The target is a beta-lactamase from Cyanophyceae.

Target sequence: MLTYPLESLPDFQRMLTEAGVPPGSVNYHSPKYKAQVSRSLRAWVADYYAFFEENRKPEYGNFVTFSARTPEEITAGKLPGLRYGFSGIDKGGVAKEQQLGHVAFDGTKLYVIATAFDPTAETTKFESVESLRRFEPYLLKIVSGLRLPVAKK

Starting minibinder sequence: GVSAFRDDDGALIVVRRFPNGSTAVDVSPRVRDDDVSDELIDLYRFTLEALLAMPDRAAFRALKRRVRAVAREHGLSIREAVDVVREEDRAR

In silico complex, binder last:
């Protein structure tokens, strides 16, 4: 799990402003801002996909294709969030790498709960893509039940 | 700062706190396809929540042991045992 103060995220601050979220103290749990926060989170995921694809380009070359999932609306505890994911897929259709992530925003912090199958990582969490796929519903269950520290304004 | 340690169940835990106020909590247990129980789900939730709130590895370990002991003694879920422990601390 990663937590980022909004002050450390100038790009996400811009995404909030462009989506029509007022600066300053607002109730981000209000239905009034749900769509704007969701739009901001979708922009964050799109930017993350673009960044990751560009960083993998030297290793992927022409032999591995970047494949990204359309983000899905979820809840992270009481926070509206997105589930996202991507794979690097070789010409045989075999995933060389797969990431699954969850992102949510509480008004002051961005939360990212993610895991990956990456056989090149120093510490592997999954023995196969299949093991990660079987874990997906359990990870969503973990995320949906989190008691995140929601800041009051 | 960086704090790295093994939990009592053998999981590697790494907590990173950055000058800009960001925090990273990494929990690296081996995931087995057939063993994801409700207890394990509750332990993941507890671990992530507790390590966001507390900087001290010894305090985390003591809290986890106390929560597990309460759960076993009273036949509670881990989530319920956390609530009992918090209520006991308020009563002091």

All structures here are computed rather than measured, so every effect on binding is a prediction.

The first trial evaluates the binder edits V36→Y/E49→Q, and the result is predicted to bind about as tightly as the starting design, which remains the incumbent. Tyrosine in the loop at 36 meets target F135 and Y138, as valine does. Glutamine in helix 1 loses touch with target L146 but keeps the hydrogen bond to the backbone of target R147, a bond that needs no charge.

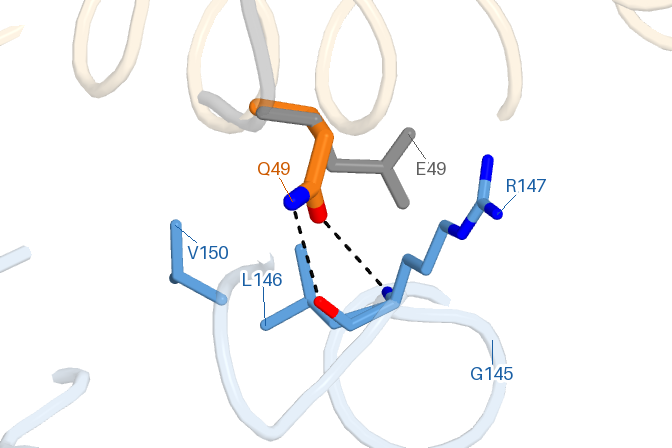
E49→Q near target L146 and R147, with the old side chain gray, the new one orange and target residues blue. Dashes in these pictures mark polar contacts in a single prediction; a bond that most other predictions lack is treated as absent in the text.

The model suggests that N20→A/I41→T leaves affinity far lower than before. In the incumbent, loop residue N20 rests against target S8, and I41 in helix 1 against target K141 and I142. The variant cannot be placed reliably, so its contacts are unknown. A small, polar threonine may suit that greasy patch poorly, but either edit could be responsible.

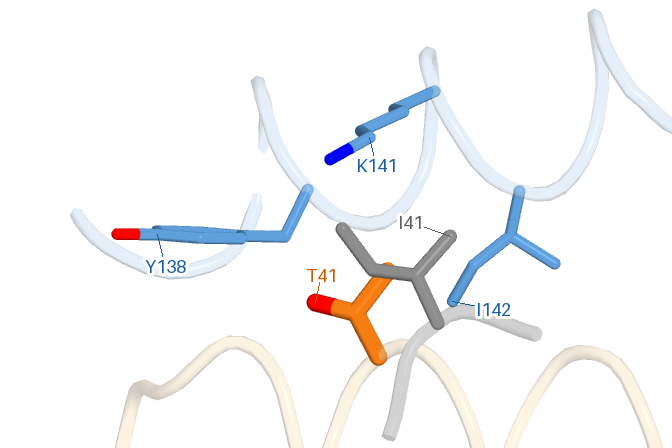
I41→T beside target Y138, K141 and I142.

The N20→W/G21→V variant looks, in the model, like a much worse binder than the incumbent. Again no dependable complex emerges. Binder G21 grazes target P5 where the loop enters strand 3, so bulkier residues might crowd the target or distort the turn.

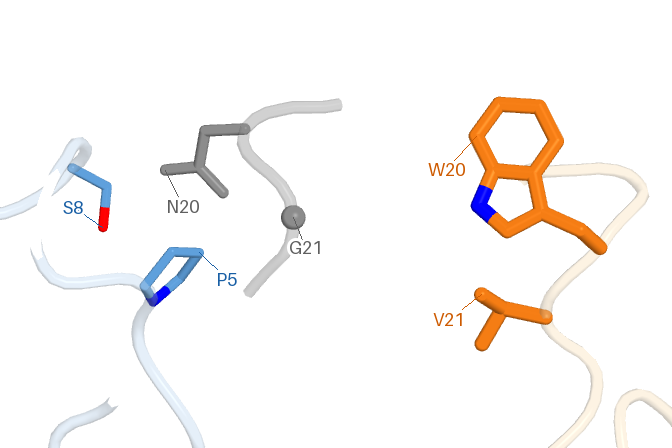
N20→W/G21→V laid onto the incumbent's pose, near target P5 and S8.

If D38→E/R79→I is applied, binding is expected to go down. Glutamate at 38, in helix 1, preserves the salt bridge to target K141. In helix 3, R79 lies along target R147 and hydrogen-bonds to the backbone of target G145, whereas isoleucine cannot make that bond and hardly reaches R147. This makes position 79 the likelier cause.

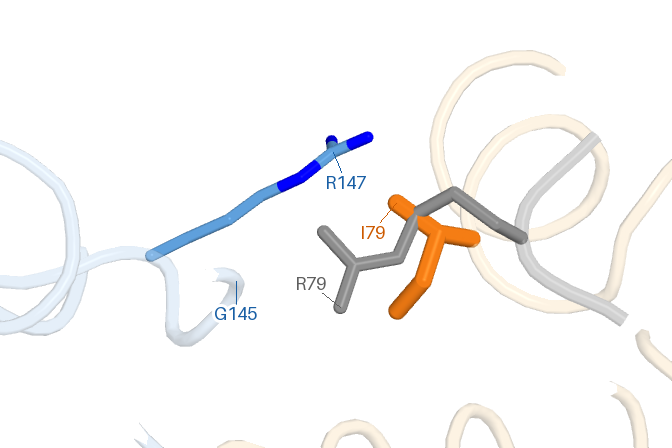
R79→I beside target G145 and R147.

Here is what N20→Q/R45→K does: it keeps predicted affinity about unchanged. Glutamine only brushes target P5 and S8. Lysine in helix 1 gives up arginine's hydrogen bonds to the backbone of target K141 and I142, yet still covers target I142, G145 and L146. The long aliphatic stem may matter more here than those bonds.

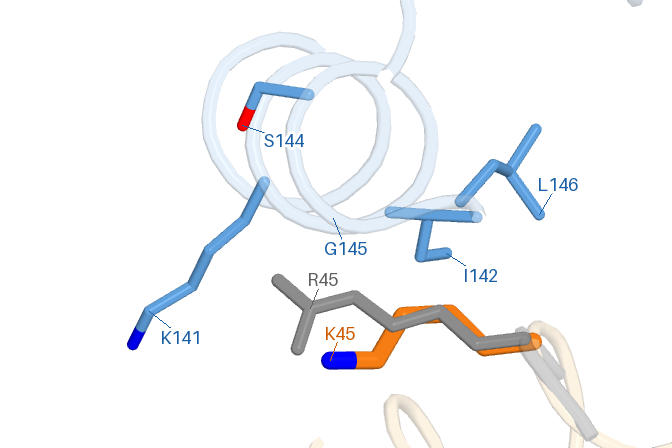
R45→K among target K141, I142, G145 and L146.

The T23→I/P29→M variant is predicted to engage the target more strongly and becomes the incumbent. Position 23, in strand 3, makes the same backbone hydrogen bond with target T3 before and after, while loop position 29 loses its faint contact with target K125. The contacts do not explain the gain. Isoleucine may support the paired strand, or removing proline may relax the loop.

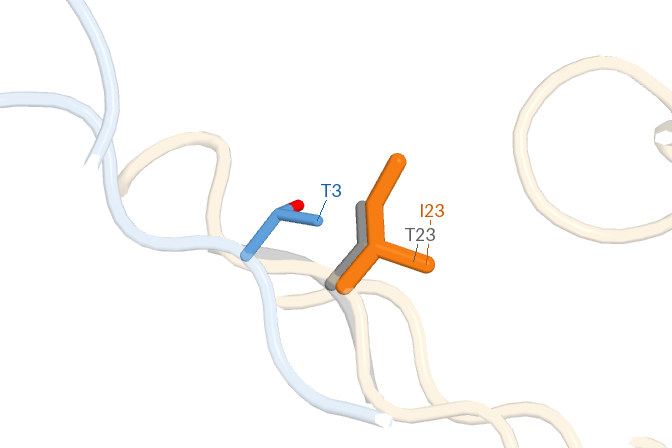
T23→I opposite target T3.

The next trial evaluates R30→Y/V36→I, and the modelled binder is about as tight as the incumbent, so neither edit is kept. Loop position 30 has no lasting partner with either side chain. Isoleucine at 36 still meets target F135 and Y138, an aromatic surface that seems to accept various hydrophobic shapes.

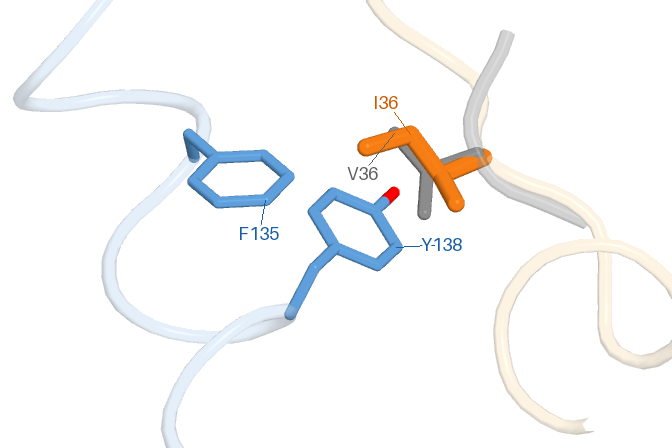
V36→I against target F135 and Y138.

The model suggests that L48→F/D83→E leaves affinity roughly where it is, and the incumbent stands. Phenylalanine in helix 1 keeps leucine's contact with target M1 and trades target L146 for I142, one hydrophobic neighbor for another. Glutamate in helix 3 maintains the salt bridge to target R147, so either acid appears to serve.

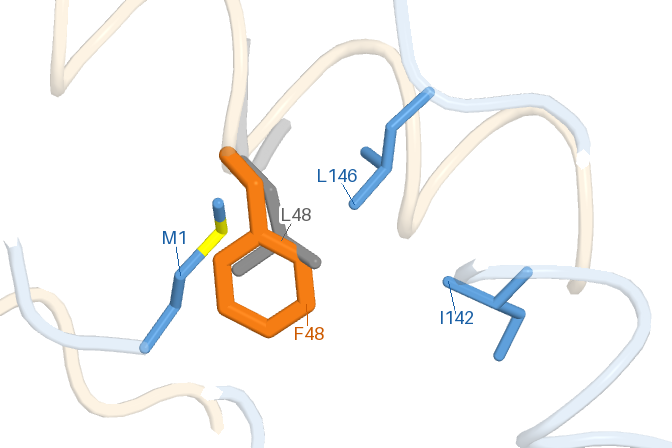
L48→F among target M1, I142 and L146.

The I23→A/R79→E variant looks like a worse binder than the incumbent in the prediction. Alanine retains the backbone bond to target T3, though it generally favors strands less than isoleucine does. Glutamate at 79 replaces a like-charge pairing with a salt bridge to target R147, but loses the bond to target G145. An attractive new charge pair does not guarantee a better design.

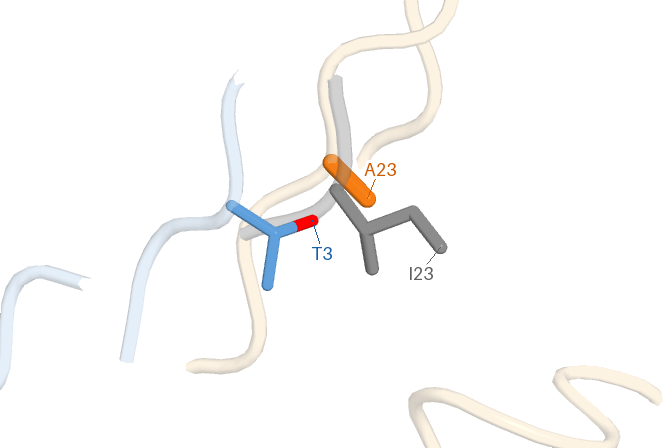
I23→A opposite target T3.

If L48→M/D83→Y is applied, predicted binding goes down. Methionine holds on to target M1 but not L146. Tyrosine forfeits the salt bridge to target R147, and binder R79 also disengages from target G145 and R147. The acid at 83 may help hold these arginines together, although its effect is not isolated.

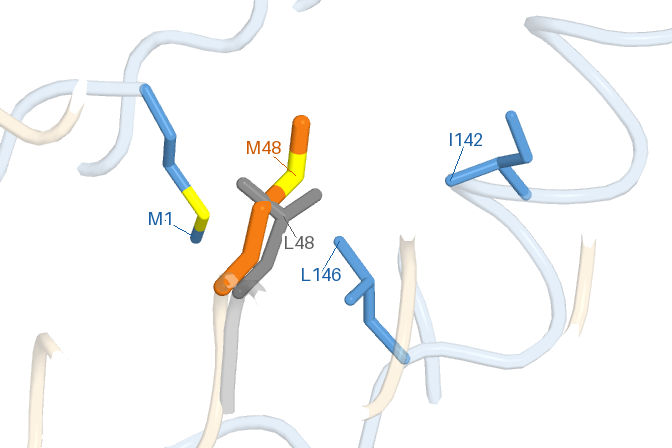
L48→M among target M1, I142 and L146.

Here is what R30→F/L52→T does: it raises predicted affinity, and both edits join the incumbent. Phenylalanine skims target E127, where arginine has no stable contact. Threonine in helix 1 keeps leucine's contacts with target M1 and T3 and shifts from target P149 to V150. A compact, partly polar residue may fit this mixed surface better, but the edits share the credit.

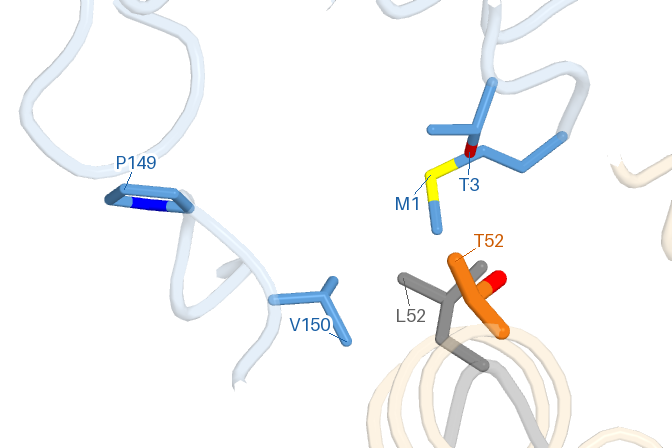
L52→T among target M1, T3, P149 and V150.

The I23→E/A53→L variant is computed to engage the target less strongly than the incumbent. The backbone bond to target T3 survives. Leucine in helix 1 presses against target V150 and A151, which alanine only grazes, but binder T52 loses target M1 and T3. The added bulk may lift its neighbor away, or glutamate may suit the strand poorly.

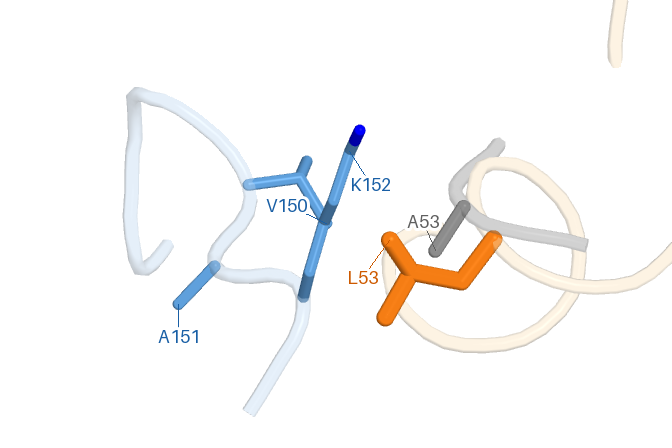
A53→L beside target V150, A151 and K152.

With L48→V/T52→E under evaluation, the result is a looser predicted binder than the incumbent. Glutamate keeps threonine's packing and adds a hydrogen bond to target T3 and a salt bridge to target K109. Meanwhile, the shorter valine no longer reaches target L146, and binder Y44 loses target F135. Poorer hydrophobic filling, or the cost of partly burying a charge, may outweigh the new bonds.

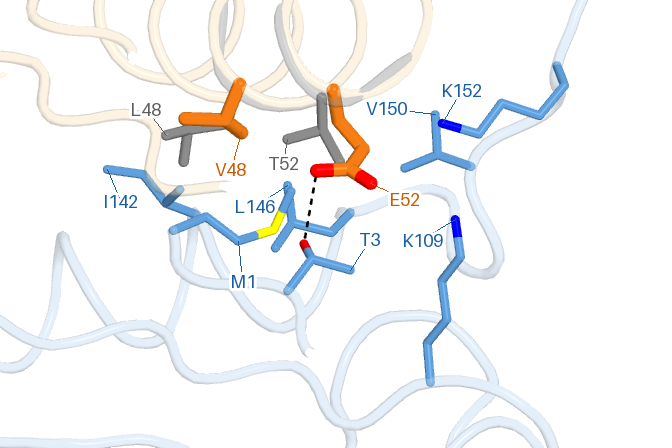
L48→V/T52→E with target M1, T3, K109, L146 and V150.

The model suggests that E49→Y/R79→D leaves affinity lower than before. Tyrosine still touches target R147, but loses the bond to its backbone and the contact with target L146. Aspartate forms a salt bridge and a hydrogen bond with target R147 while giving up target G145. Once more, an acid at 79 accompanies a loss despite complementary charge.

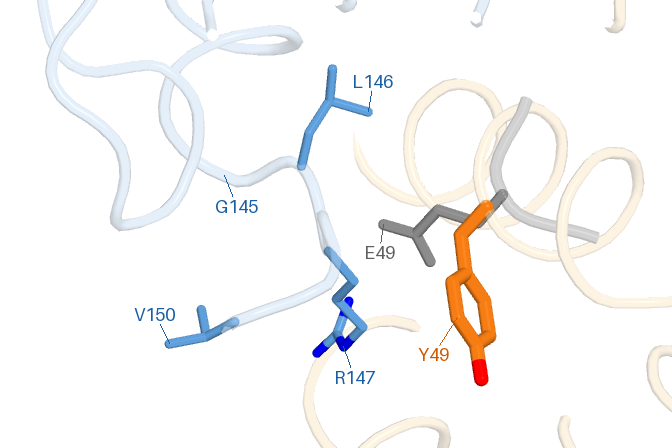
E49→Y near target L146, R147 and V150.

In the model, the A24→V/F30→L variant looks neither better nor worse than the incumbent, and it is not carried forward. Valine in strand 3 sits against target L2 as alanine does, and leucine only flanks target K125 and E127. The aromatic ring at 30 therefore seems dispensable.

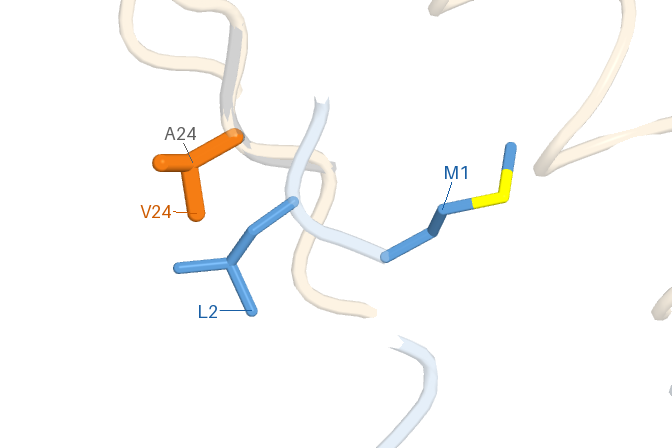
A24→V beside target M1 and L2.

If E49→N/D83→Q is applied, binding is predicted to fall. Asparagine preserves the contacts with target L146 and R147, but neutral glutamine at 83 loses the salt bridge to R147. Helix 1 contacts also change, with binder D38 losing target K141 and binder Y44 losing target F135. The missing acid at 83 is a plausible cause, though the shorter residue at 49 may contribute.

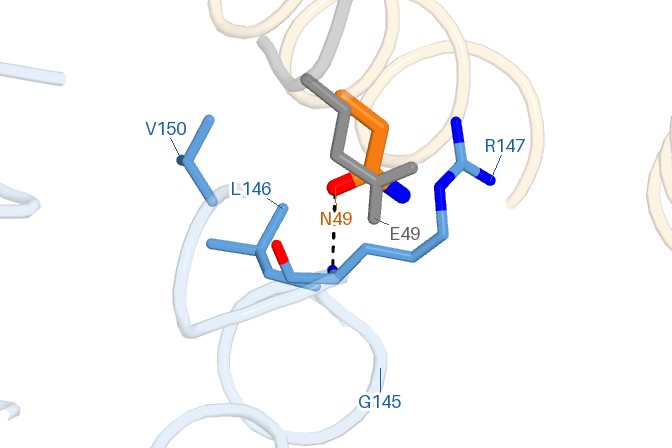
E49→N near target G145, L146 and R147.

The I41→L/R86→E variant is expected to engage the target about as strongly as the incumbent, which stays. Leucine keeps target K141 and I142 and adds target Y138, consistent with a hydrophobic site. Glutamate in helix 3 removes a positive charge near target R147 but scarcely contacts it. Binder D38 loses its salt bridge to target K141 without an evident net cost.

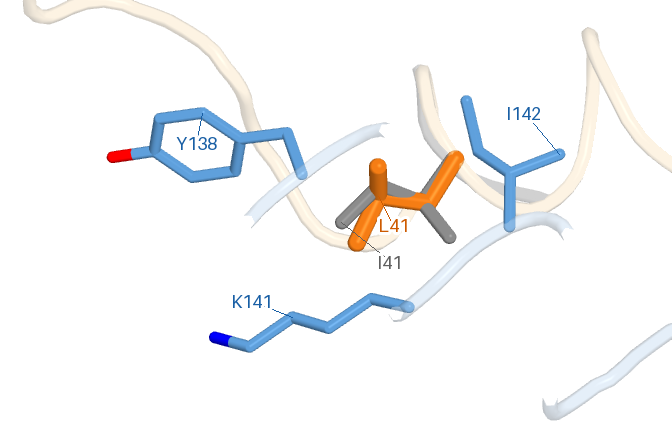
I41→L beside target Y138, K141 and I142.

The best design overall carries T23→I/P29→M/R30→F/L52→T. It is predicted to bind far better than the starting design, and its interface is modelled with confidence.

Final sequence: GVSAFRDDDGALIVVRRFPNGSIAVDVSMFVRDDDVSDELIDLYRFTLEALTAMPDRAAFRALKRRVRAVAREHGLSIREAVDVVREEDRAR

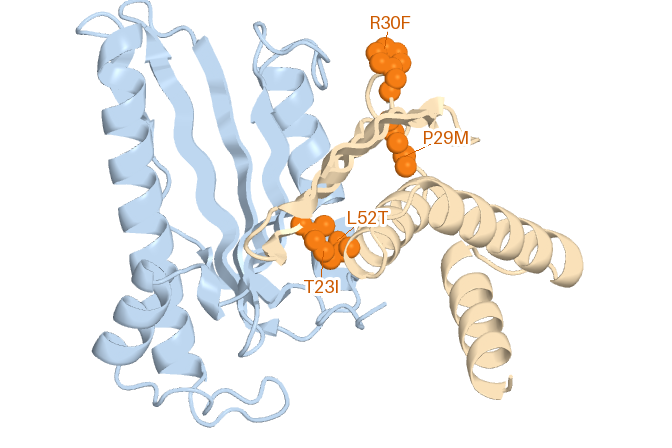
The final complex, with the target pale blue, the binder pale orange and the side chains that differ from the start as orange spheres.

Because the edits come in pairs, the preferences of single positions are inferences. The predictions favor a binder strand, residues 23 to 25, that pairs through its backbone with target M1 to T3, with isoleucine at 23. Beside it, they favor hydrophobic cover for target M1, F135, Y138, I142 and L146. On the binder, that means a nonpolar or aromatic residue at 36, isoleucine or leucine at 41, a long arginine or lysine at 45, and leucine or phenylalanine at 48, alongside the untested Y44. Compact threonine suits 52, with alanine next to it at 53. Around target R147, the favored binder residues are glutamate or glutamine at 49, arginine at 79 and an acid at 83.

The predictions disfavor bulk at binder positions 20 and 21 together, and possibly a small polar residue at 41. They also weigh against valine or methionine at 48, a neutral residue at 83, and replacing R79 merely to complement the target's charge.